The binder covers a patch of helices and adjoining loops on an HNH domain-containing protein from Cyanophyceae, a surface that mixes charged side chains with aromatic and aliphatic ones. All structures and outcomes here come from structure prediction, so real binding may differ.

Target sequence: MATACFGECPLCGRSLKLTFHHLIPKKLHRRTRFKKAYSKAELNQGVWICRLCHDGIHDHYDEMALAKHFPTLESIKTDPKIQRHAEWVAKQKVRC

Starting binder, a nanobody (VHH): EVQLVESGGGLVQAGGSLRLSCVASGITIKNGVYAWYRQPPGNERDWVATITVLGTNYADSVKGRFTVSRDNAKNTLYLQMNSLEPEDTATYYCWDLFDEIWGQGTLVTVSS

Residues are numbered sequentially along each chain, not by an antibody scheme. Each candidate is made from the best design so far, the parent, and compared with it.

What does T50F+V53A+L54Y+E100Q, in CDR2 and CDR3, do to the starting design?

Result: It ranks far better and becomes the parent. Leu54 touches only the target's Glu42 and Gln45, whereas the larger Tyr54 also reaches Ile24, Tyr38 and Pro71 and hydrogen-bonds to the Pro71 backbone. Phe50 trades a hydrogen bond to the target's Ala37 for added packing on Lys36, and Ala53 stays against Pro71. The broader packing seems to outweigh the loss of a salt bridge to target Arg33 and two hydrogen bonds to Glu42, though no mutation can be credited alone.

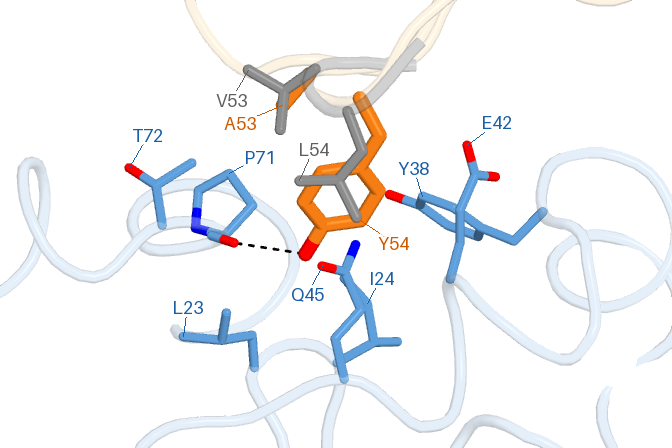
L54Y and V53A near Ile24, Tyr38, Glu42 and Pro71, with old side chains gray, new ones orange and target residues blue. Throughout, dashed lines are the polar contacts of just the one model drawn; a bond that most other predictions lack is treated as absent in the text.

How does V33I+D99G, in CDR1 and CDR3, fare?

Result: This candidate ranks far worse, with no reliably predicted pose. In the parent, Val33 rests on the target's Tyr38 and Asp99 forms a salt bridge with its Lys68. Crowding by isoleucine, the missing charge or both could be responsible.

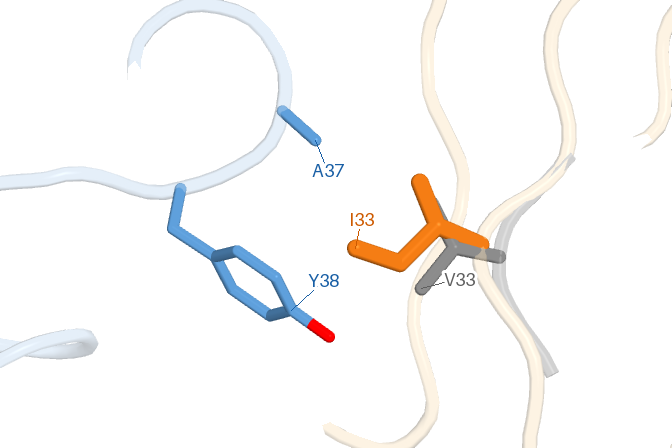
V33I beside Ala37 and Tyr38, laid onto the parent's pose.

What about V33A in CDR1?

Result: It is superior by the score and is carried forward. Alanine only grazes the target's Tyr38, where valine packs against it, but the binder's Asn31 gains a hydrogen bond to the backbone of target His69. The smaller side chain may let the loop settle more comfortably.

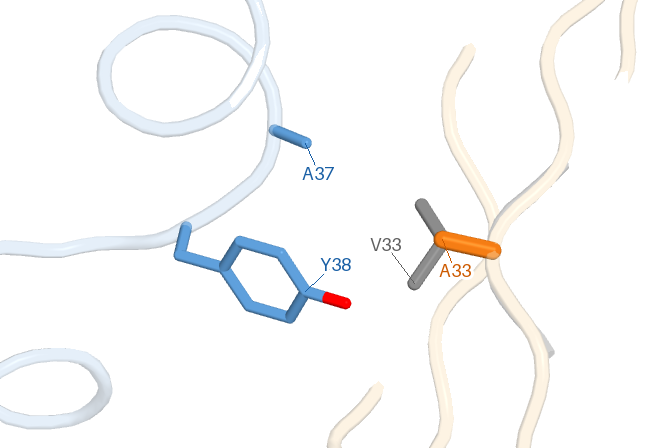
V33A next to Ala37 and Tyr38.

How does I27Q+N31I, both in CDR1, compare?

Result: The pair ranks better, making it the new parent. Ile27 hardly reaches the target's Lys68, while the polar Gln27 hydrogen-bonds to it. Ile31 packs on Lys68 and His69, replacing asparagine's hydrogen bond to His69 and contact with Pro71. The binder's Asn57 also gains a hydrogen bond to the backbone of target Ala37.

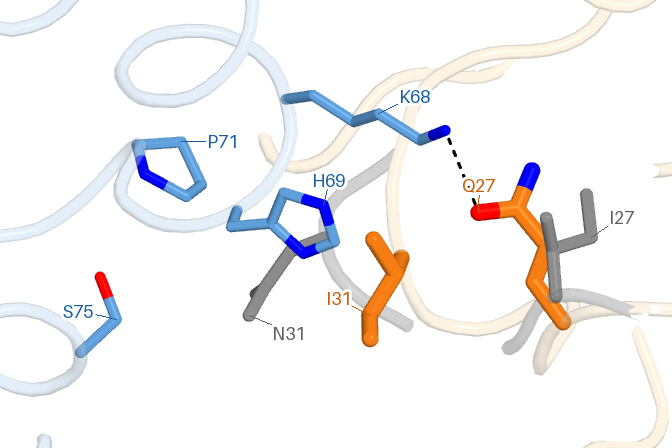
N31I and I27Q near Lys68, His69 and Pro71.

What happens with I31N, a reversion in CDR1?

Result: The rank is about the same, and Ile31 stays. Asparagine packs on the target's Pro71 instead of Lys68 and His69. Since either residue serves, the preceding gain probably owes more to Gln27.

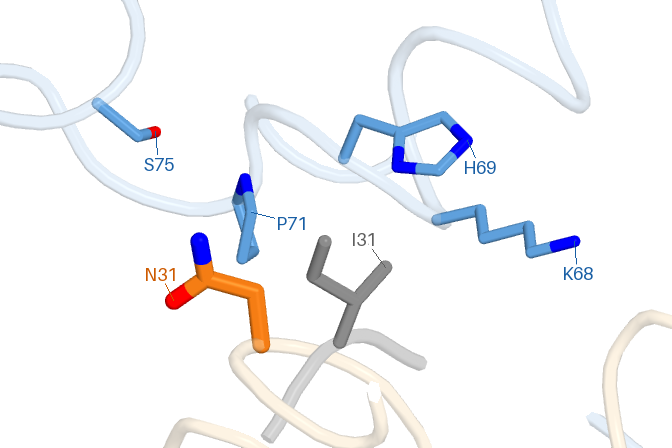
I31N near Lys68, His69 and Pro71.

How does F50K in CDR2 fare?

Result: It is inferior by the score. Lysine hydrogen-bonds to the backbone of target Ala37 but gives up phenylalanine's packing on Lys36, and the binder's Asn57 loses its own bond to Ala37. A neutral ring probably suits this positively charged helix better than another positive charge.

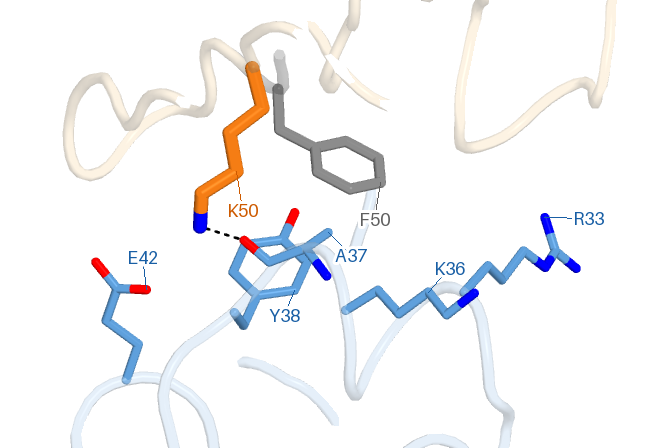
F50K beside Lys36, Ala37 and Tyr38.

What comes of G32N+F50M+Y54P+F98E, spanning all three CDRs?

Result: The candidate ranks far worse, and its placement is uncertain. It removes three aromatic rings, including Phe98, which in the parent packs on the target's Phe34, Met64, Ala67 and Lys68, a largely nonpolar site ill suited to glutamate. It also replaces Gly32, whose backbone hydrogen-bonds to that of Lys68. The blame cannot be divided.

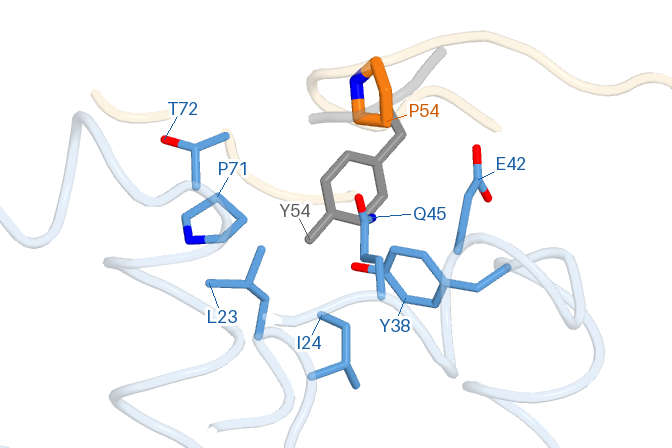
Y54P near Ile24, Tyr38, Glu42 and Pro71, laid onto the parent's pose.

What does D99W in CDR3 do?

Result: By the score it is far inferior, and no dependable pose emerges. Bulky, uncharged tryptophan cannot make aspartate's salt bridge with the target's Lys68. D99G also removes that charge, so both outcomes fit a need for an acidic residue here.

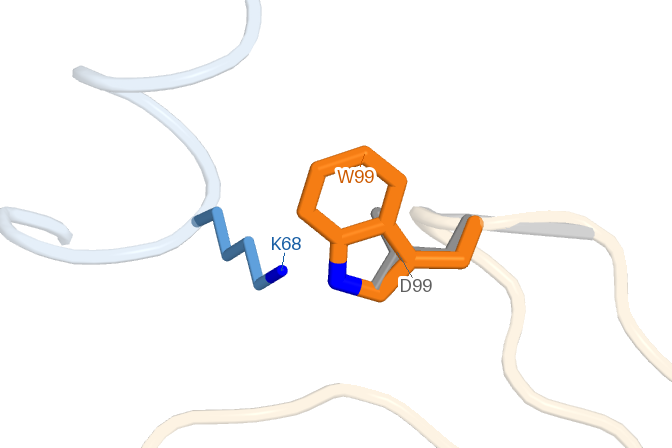
D99W with Lys68, laid onto the parent's pose.

And Y54I in CDR2?

Result: It ranks far worse. Isoleucine keeps contact with the target's Tyr38 and Glu42 but loses Ile24, Gln45 and Pro71, including the hydrogen bond. This single mutation suggests that hydrophobicity is not enough, and that tyrosine's reach and hydroxyl group matter.

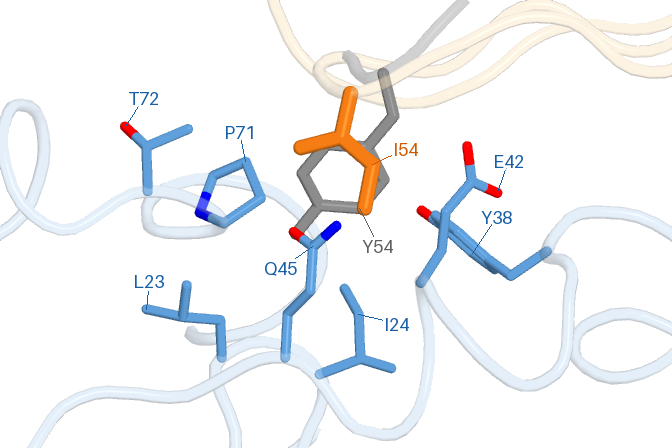
Y54I among Ile24, Tyr38, Glu42, Gln45 and Pro71.

How does Q100E, a reversion in CDR3, compare?

Result: The two designs rank about level, so Gln100 remains. Both residues pack on the target's Arg33, and glutamate restores the salt bridge. An exposed charge pair may gain little over contact with water, which could explain the tie.

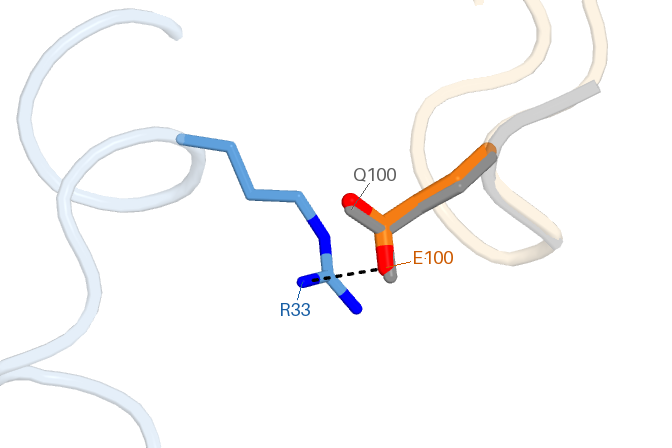
Q100E beside Arg33.

What about I31R+Y54Q+N57W+W95D, across the three CDRs?

Result: This one is far inferior by the score and cannot be placed with confidence. Arg31 would bring a positive charge toward the target's Lys68, while the other mutations remove the Tyr54 ring, Asn57's bond to target Ala37 and Trp95's packing on target Arg33. Any of these could contribute.

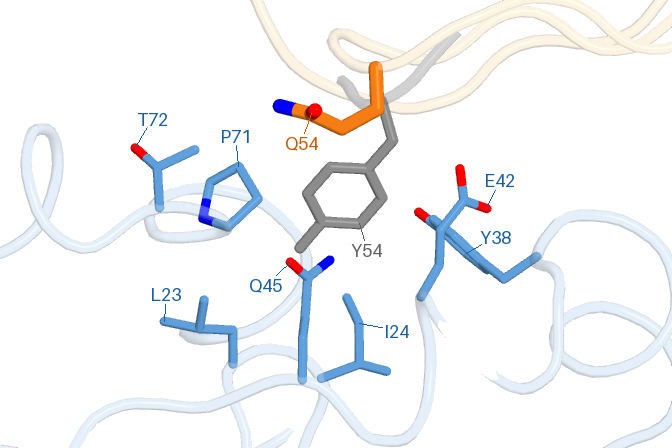
Y54Q near Ile24, Tyr38, Glu42 and Pro71, laid onto the parent's pose.

How does Q27I+T52S+A53V+Y54L, in CDR1 and CDR2, fare?

Result: It ranks far worse. Ser52 and Val53 keep their contacts with the target's Tyr38 and Pro71, but Leu54 loses Gln45 and Pro71. Ile27 cannot hydrogen-bond to target Lys68, and the binder's Ile31 leaves Lys68 and His69. Losses in both loops plausibly outweigh a regained bond from Asn57 to target Glu42.

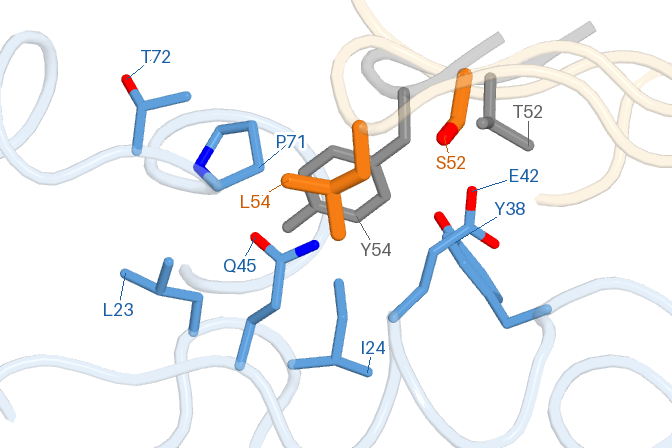
Y54L and T52S near Ile24, Tyr38, Glu42 and Pro71.

What happens with Y54K+L97I, in CDR2 and CDR3?

Result: The pair ranks far worse, without a trustworthy pose. Lysine lacks tyrosine's broad ring, and isoleucine's branching near the backbone could disturb the fit of Leu97 against the target's Arg33 and Phe34. Given Y54I, losing the tyrosine may be enough.

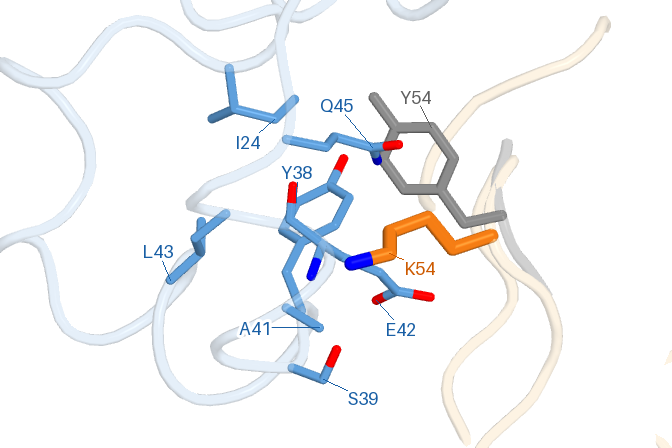
Y54K near Tyr38, Glu42 and Gln45, laid onto the parent's pose.

What does G32R+T52R, in CDR1 and CDR2, bring?

Result: It is far inferior by the score. Arg52 keeps threonine's packing on the target's Tyr38 and adds a salt bridge to Glu42 and a hydrogen bond to Ala37. Arg32 bonds to target His69, but loses glycine's backbone bond to Lys68 and puts a like charge beside it. The binder's Gln27 and Ile31 also lose their contacts, so disruption of CDR1 is a likely cause.

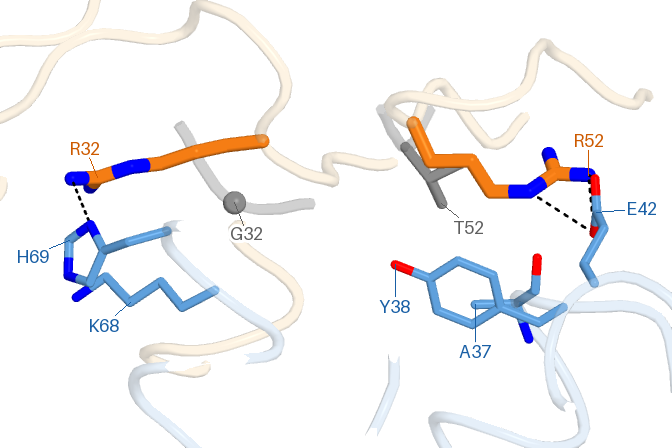
T52R and G32R with Ala37, Tyr38, Glu42, Lys68 and His69.

How does G32T+F50S+Y54I+F98L, across the three CDRs, compare?

Result: The candidate ranks far worse, and the prediction settles on no firm pose. Smaller side chains replace three rings that pack on the target, and threonine restricts the backbone at Gly32. Y54I is very costly alone, so this says little about the other mutations.

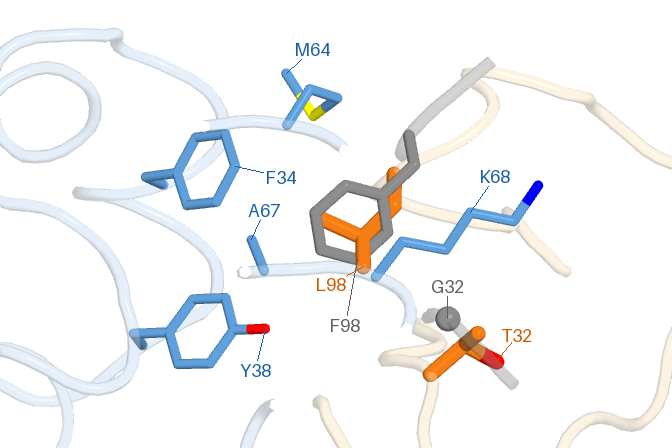
F98L and G32T near Phe34, Met64, Ala67 and Lys68.

What about L97P in CDR3?

Result: It too ranks far worse, with its position on the target unresolved. Leu97 packs on the target's Arg33 and Phe34 and hydrogen-bonds to Arg33 through its backbone. Proline is shorter and constrains the backbone, which probably spoils that fit.

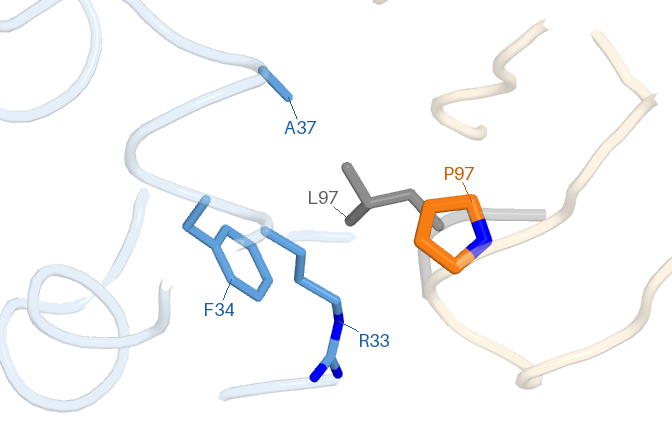
L97P beside Arg33, Phe34 and Ala37, laid onto the parent's pose.

The best design overall is the fourth candidate, carrying I27Q+N31I+V33A+T50F+V53A+L54Y+E100Q. It ranks far better than the start, and its interface is confidently predicted.

Final sequence: EVQLVESGGGLVQAGGSLRLSCVASGQTIKIGAYAWYRQPPGNERDWVAFITAYGTNYADSVKGRFTVSRDNAKNTLYLQMNSLEPEDTATYYCWDLFDQIWGQGTLVTVSS

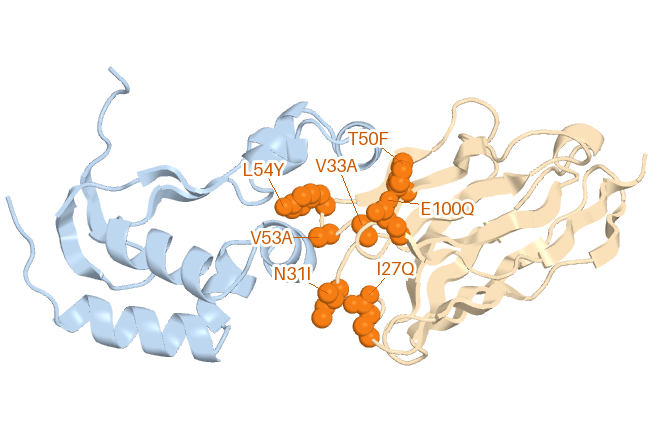
The whole final complex, with the target pale blue, the binder pale orange and side chains that differ from the start as orange spheres.

What does this target want from a binder?

The predictions favor aromatic packing supported by well-placed polar contacts. Single mutations give the clearest evidence for the binder's Tyr54, which spans the target's Ile24, Tyr38, Glu42, Gln45 and Pro71, for Leu97 against Arg33 and Phe34, and for acidic Asp99 opposite Lys68. They also favor Phe50 over lysine and a small alanine over valine at position 33.

Gln27 and Gly32, both hydrogen-bonded to target Lys68, look worth keeping, as do the packing rings of Trp95 and Phe98, though all four are changed only in combination. Position 31 accepts isoleucine or asparagine, and position 100 glutamine or glutamate.

The predictions argue against replacing Tyr54, removing the charge at 99, putting proline at 97, or bringing positive charge near the target's Lys36 and probably Lys68. An extra salt bridge does not by itself promise stronger predicted binding.